# Changes to a minibinder against a hemerythrin-like protein

The target was a hemerythrin-like domain-containing protein from Suillineae, possibly just one domain of it.

Target sequence: MSYPLPLLPSIPDNLENLDSRHALPHLMALMKNTLIRALNRIHACAPLITAGHTALPSFLDYVRSLLIHLNIHLEEDATFFSTNPLAEIATSETNPDTNVITESIVSLLSLVSDWIEDESTYCPSALSDGLSFGPRMVADMQVQIKMLTPMLLSSIISHSDLLELITDSVSRSSERSDMTFLLPFVLSHHDRTTSAHWPNIHKDGIEMLPTLMLSHSGYWQFAPFNPLTREIQSLSVISA

Starting binder: MDYDFKKIKDKKEFRKFLKKLVKEYGDIQSIITIIFQFALNKAGLKPIKDPEEFQKRFKEVFKAFFN

Backbone model:
């Protein structure tokens, strides 16, 4: 398995009509696919943006922000499946050990930080090599989602109790997250054609989106979709 | 769906509110949407001109009402 990383199986529309034990693996796939698309974008951009490129500062910040949020996601995923009663079905398949992947992410973050401090040292091949954790991470995610069947989940937890655990998980992640990045990120890395109902964002959040984007104004040119229009976005700044 | 967020003053009241949402909606996306609407309300309303101030206030709400 190599780049571009394969996307996880997406669901049909009707997510709001599913019991949480049916919905969970689909919600996981939707969120994880935003991260996978971002990794694919970074991998595609790496050889196109060299030291001295006008987009390099924004690109490095985008990479750093993605890696920080990927690390938060992996840590929360591990915490979630270690929480009772989900711990009763925790195996190397449903809750894979992410230590090697996390170590790779931390090492790459350190390298990206060095490049931010001295952009003349940016090395595209070092970025691409630092992304080598991607195939293993996606393979683990494919197995995890496949194993989390409605039958398995129903054997250990009620709909209401699972819904509360998911809500607690989202709350923990949100506290750690930069929402000025995360909200535009999800909108710009989710393919609406795979699920039109996700993410369900309140109109107040949509109205604030242009303001939130100002915090990271140069990031969104690298995204596969425009965060405001949701339309497919080319890498025109890079490939022009 | 209008919710009286004024009555929710601490973590205990928020937990009660959350349990009520779980019973009422039954779907994850609706619950998440209402949680973020709550957080936006508690962080203070418009105008939010500075995204760093938004992030600071939003994070304070999550610390005060979530765990």

Every structure and every effect on binding described here came from computation, not experiment.

Trial 1. I48N changed the binder's Ile48, a loop residue that rested against target Met208. Predicted affinity decreased, and the starting design remained the parent. The variant could not be placed reliably on the target, so its contacts were unknown. Asparagine's polar amide was probably a poor substitute for isoleucine's hydrocarbon beside a methionine.

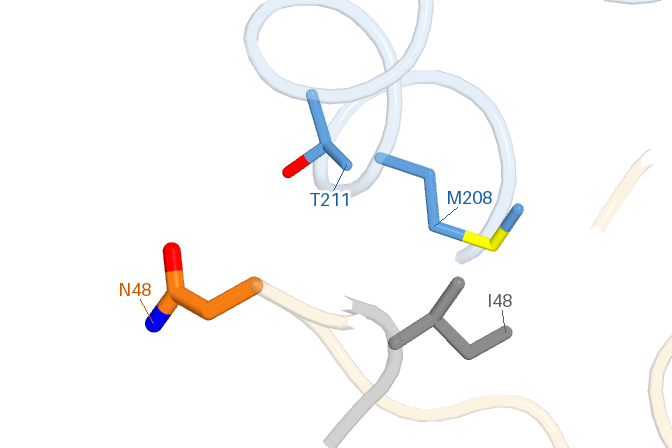
I48N near target Met208 and Thr211, overlaid on the parent's pose, with the old side chain gray, the new one orange and target residues blue. Dashes in these pictures mark polar contacts in a single prediction; the text goes by what most predictions agree on, which may be fewer bonds.

Trial 2. K59P replaced Lys59 in the binder's third helix, where it only grazed target Glu175. The change brought a large decrease in predicted affinity and was discarded. No dependable binding pose emerged. Proline lacks the backbone NH needed for helical hydrogen bonding, so it likely distorted a helix that carried several other interface residues.

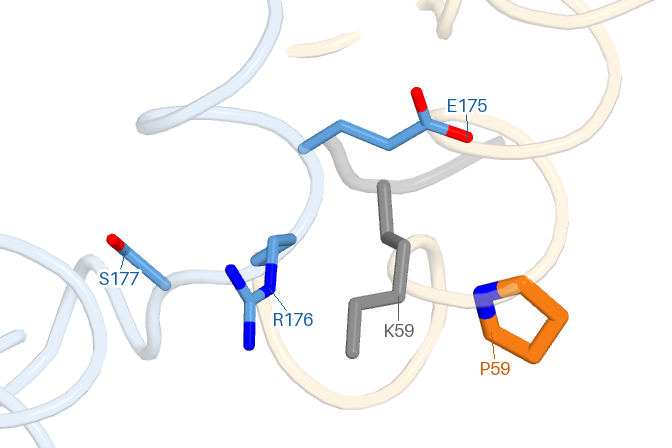
K59P overlaid on the parent's pose, with target Glu175, Arg176 and Ser177.

Trial 3. V22L lengthened the binder's Val22, which lay in the first helix against target Ser160, Leu163 and Glu164. Predicted affinity increased, making this variant the parent. Leu22 kept Leu163 and Glu164 but left Ser160, while binder Arg15 gained a salt bridge to target Glu164. A subtle adjustment in how the helix sat may have mattered more than the added bulk.

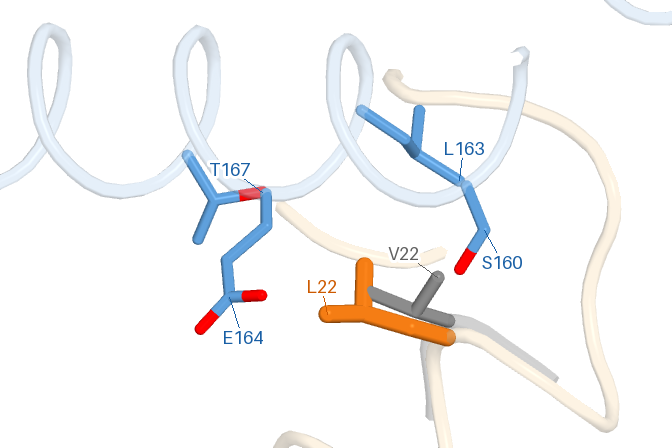
V22L with target Ser160, Leu163, Glu164 and Thr167.

Trial 4. E52K reversed the charge of Glu52, a residue in the binder's third helix with no persistent target contact. Predicted affinity decreased sharply, and the parent was kept. The variant's position on the target was uncertain, and the contacts offered no explanation. Glu52 may have contributed through longer-range electrostatics or by stabilizing the binder itself.

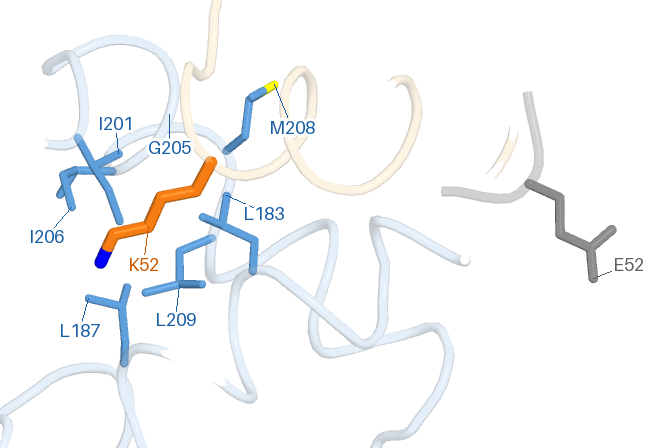
E52K overlaid on the parent's pose, with target residues including Leu183, Ile201, Met208 and Leu209.

Trial 5. L22R put a positive charge in place of binder Leu22, which touched target Leu163 and Glu164. Predicted affinity was essentially unchanged, so leucine stayed. Arg22 met the same residues, presumably using its hydrocarbon stem much as leucine had. Binder Ile28 and Phe54 gained contacts with target Ser20 and Thr180, respectively, perhaps offsetting the loss of the Arg15 bridge to target Glu164 and of binder Leu18's contact with target Thr167.

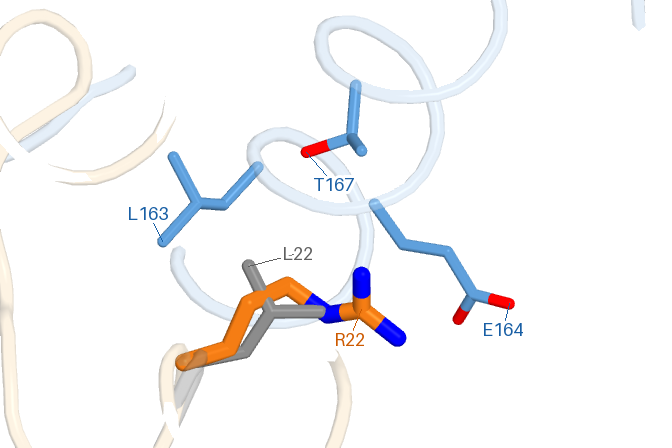
L22R with target Leu163, Glu164 and Thr167.

Trial 6. Y25E+F62L changed the binder's first and third helices. Tyr25 had brushed target Leu163, and Phe62 had covered target Ser171, Ser174 and Glu175. The pair left predicted affinity about level and was not adopted. Glu25 made no lasting contact, the smaller Leu62 lost Ser171, and binder Gly26 and Gln29 lost hydrogen bonds to target His159 and Asn200. Either both changes were harmless or their effects cancelled.

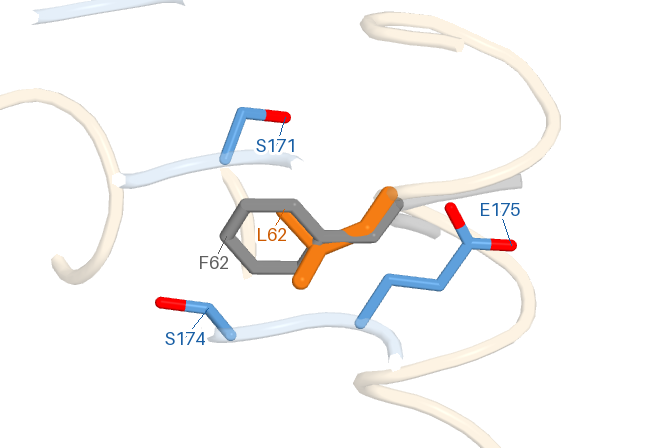
F62L with target Ser171, Ser174 and Glu175.

Trial 7. I28V+L40A shortened two side chains in the binder's second helix. Ile28 had nestled among target Leu27, Leu163, Ile166 and Thr167, while Leu40 had met target Asp204 and Met208. A steep decrease in predicted affinity followed, and neither change was kept. No convincing complex was modelled. Removing hydrocarbon probably left gaps in the interface, although the effect could not be assigned to either position.

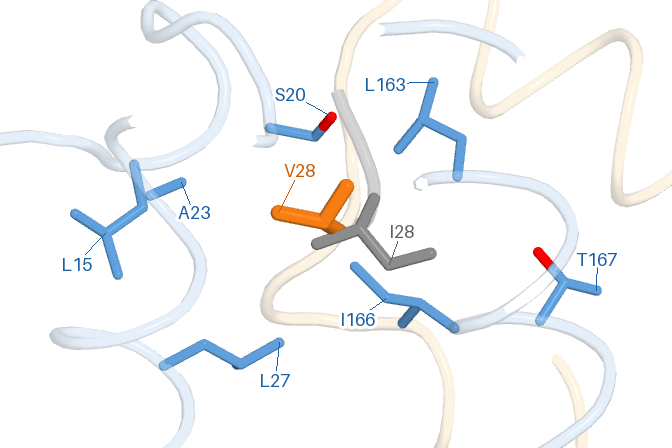
I28V with target residues including Leu27, Leu163, Ile166 and Thr167.

Trial 8. Y25E, now on its own, replaced the binder tyrosine that skimmed target Leu163. Predicted affinity increased, and Glu25 joined Leu22 in the new parent. The glutamate also only skimmed Leu163, so direct contacts did not explain the gain. Because trial 6 had started from the same parent, the comparison suggested that F62L had cancelled this benefit there.

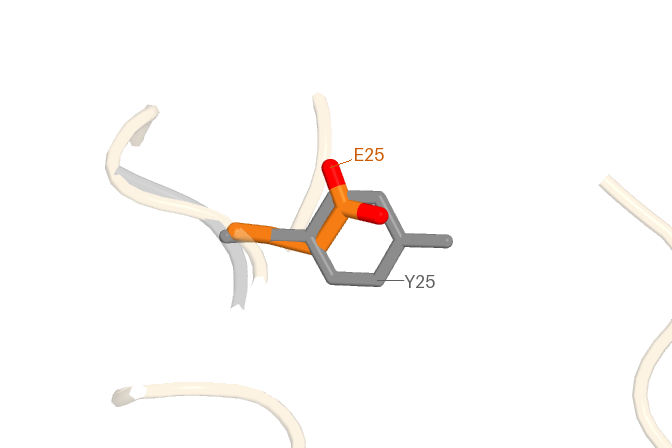
Y25E, with no target residue near enough to be drawn.

Trial 9. L22K+Q37Y changed binder Leu22, beside target Leu163 and Glu164, and second-helix Gln37, which leaned on target His202. Predicted affinity decreased greatly, so the parent stood. Lys22 formed a salt bridge with Glu164 and reached target Thr167, while Tyr37 touched His202 and target Asp204. However, binder Lys19 and Arg15 lost their bridges to target Glu164 and Asp168, respectively. Lys22 may have displaced a useful charge pair, or tyrosine may have fitted poorly.

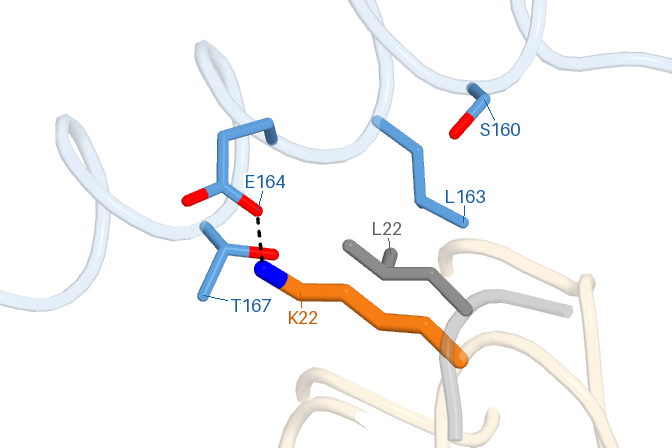
L22K with target Ser160, Leu163, Glu164 and Thr167.

Trial 10. L22I+F66I altered binder Leu22, still against target Leu163 and Glu164, and Phe66, which rested on target Ser171 at the end of the third helix. The result was a large increase in predicted affinity, and both changes entered the parent. Ile22 regained target Ser160, whereas Ile66 made only glancing contact with Ser171. Binder Ile28 and Ile31 settled against target Thr167 as binder Ile35 left it. The helices may have seated better, but neither change could be credited separately.

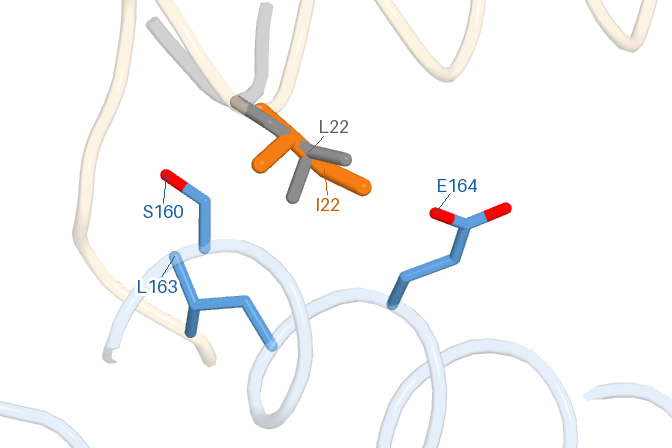
L22I with target Ser160, Leu163 and Glu164.

Trial 11. P47E+F62L replaced the binder's loop residue Pro47, which had no regular target partner, and Phe62, which lay across target Ser171, Ser174 and Glu175. Predicted affinity decreased, and the pair was dropped. Glu47 found no partner either, Leu62 again lost Ser171, and binder Ile28 and Ile31 slipped off target Thr167. Together with trials 6 and 8, this suggested that the broad aromatic ring suited position 62, though losing proline's rigidity could also have contributed.

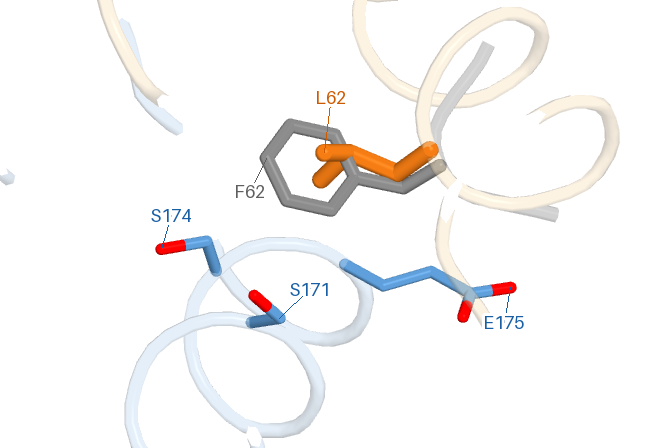
F62L in this variant, with target Ser171, Ser174 and Glu175.

Trial 12. I22V+I32V trimmed a methyl group from binder Ile22, which touched target Ser160, Leu163 and Glu164, and from second-helix Ile32, which touched target Thr167 and Val170. Predicted affinity held roughly steady, and the parent was retained. Val22 kept the same partners, while Val32 kept only Val170. Both sites seemed to tolerate a smaller branched side chain, hinting that the gain in trial 10 did not depend on isoleucine specifically at position 22.

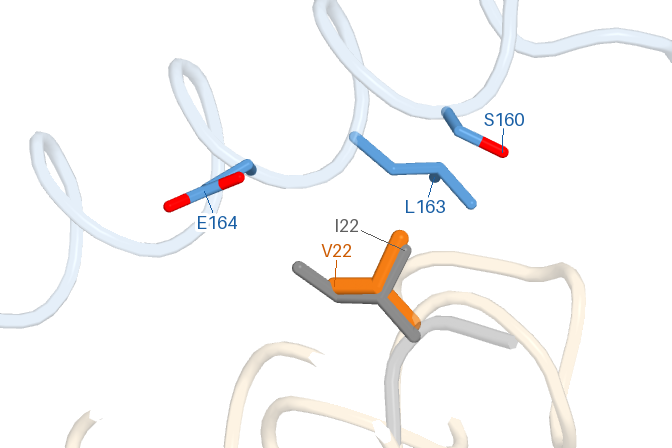
I22V with target Ser160, Leu163 and Glu164.

Trial 13. L18V+K63M changed Leu18, which reached target Thr167 from the binder's first helix, and Lys63, which lay along target Glu175 from the third. Predicted affinity decreased substantially, and neither change went forward. Val18 scarcely reached Thr167, Met63 kept Glu175, and binder Gln29 lost its hydrogen bond to the backbone of target His197. Valine's shorter reach and the loss of a positive charge beside a glutamate were both plausible causes.

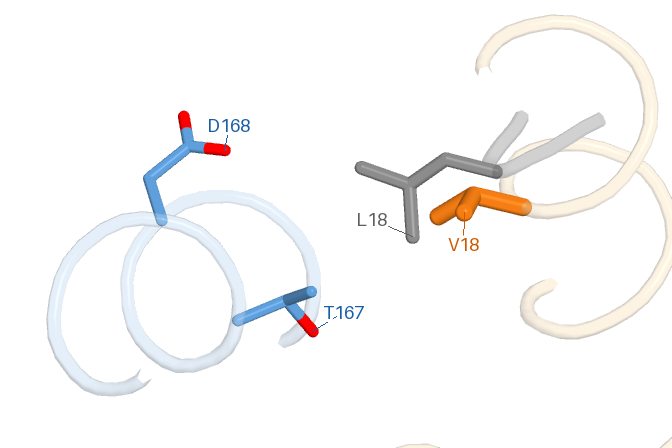
L18V with target Thr167 and Asp168.

Trial 14. Q37Y+P51N replaced binder Gln37, which hydrogen-bonded to target His202, and Pro51, which sat against target Thr211 and Ser215 early in the third helix. The decrease in predicted affinity was large, leaving the parent in place. No trustworthy pose was obtained. Tyrosine may have disrupted the His202 pairing, or asparagine may have lacked proline's compact, rigid fit. Q37Y had also been present in trial 9, making it suspect, but it was never tested alone.

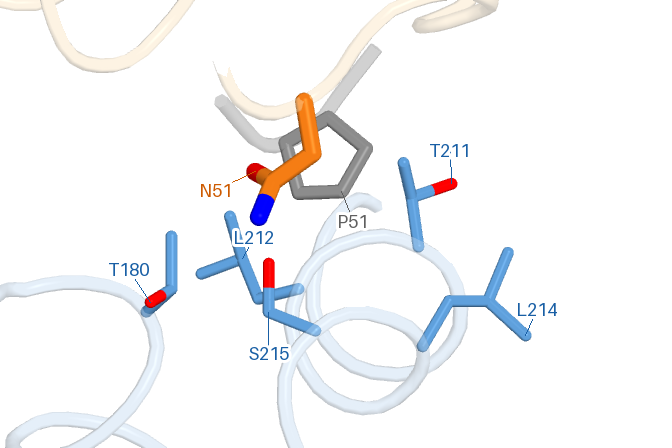
P51N overlaid on the parent's pose, with target residues including Thr211, Leu212 and Ser215.

Trial 15. N67H changed the binder's C-terminal Asn67, which hydrogen-bonded to target Glu175 and to the backbone of target Ser171. Predicted affinity decreased heavily, so asparagine stayed. His67 touched Glu175 but made neither hydrogen bond, and binder Lys63 also lost contact with that glutamate. The larger imidazole ring apparently could not reproduce the geometry of the small amide.

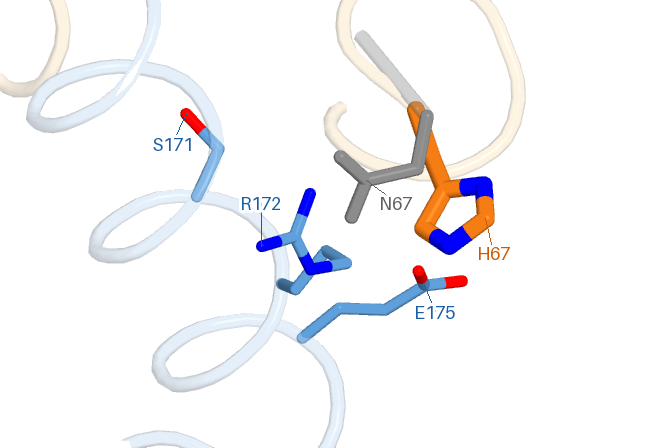
N67H with target Ser171, Arg172 and Glu175.

Trial 16. I31V shortened Ile31 in the binder's second helix, where it pressed on target Leu163 and Thr167. There was little difference in predicted affinity, and the change was not carried forward. Val31 only brushed those residues. Binder Ile28 and Ile32 lost Thr167, but binder Ile35 took it up and binder Phe36 reached target Ser174, so neighboring side chains probably compensated.

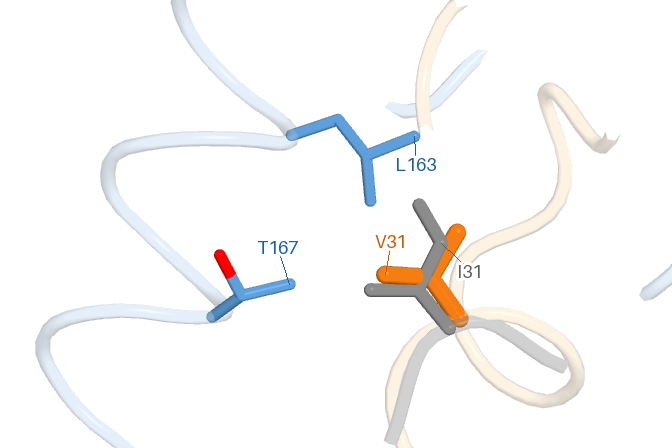
I31V with target Leu163 and Thr167.

The best design overall came from trial 10 and differed from the start by V22I+Y25E+F66I. Its predicted affinity was far higher, and its interface was modelled with confidence.

Final binder: MDYDFKKIKDKKEFRKFLKKLIKEEGDIQSIITIIFQFALNKAGLKPIKDPEEFQKRFKEVFKAFIN

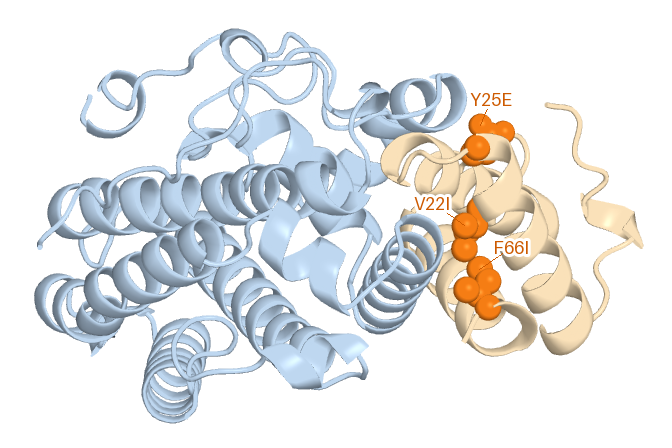
The whole final complex, with the target pale blue, the binder pale orange and side chains that differ from the start shown as orange spheres.

For this target, the predictions favored a hydrophobic face supported by well-placed polar groups. Binder Leu18, Ile22, Ile28, Ile31 and Ile32 covered the target helix around Leu163, Thr167 and Val170. Position 22 accepted several side chains, and valine was tolerated at 31 and, alongside I22V, at 32. Binder Phe36, Leu40, Ile48, Pro51, Phe54 and Phe58 covered the surface running from target Met179 to Met208 and Ser215. Phenylalanine appeared preferable to leucine at binder position 62, whereas the rings at 25 and 66 were dispensable.

Among polar contacts, the favored design placed positive Arg15 and Lys19 opposite the target's acidic patch of Glu164 and Asp168, though neither was varied. Binder Gln29, Thr33 and Gln55 hydrogen-bonded to the target backbone, binder Gln37 paired with target His202, and binder Asn67 supplied a small amide for target Ser171 and Glu175. The predictions argued against asparagine at binder position 48, lysine at 52, proline at 59 and histidine at 67. Less certainly, because these changes came in pairs, they also discouraged tyrosine at 37, asparagine at 51 and shorter side chains at 18, 28 and 40.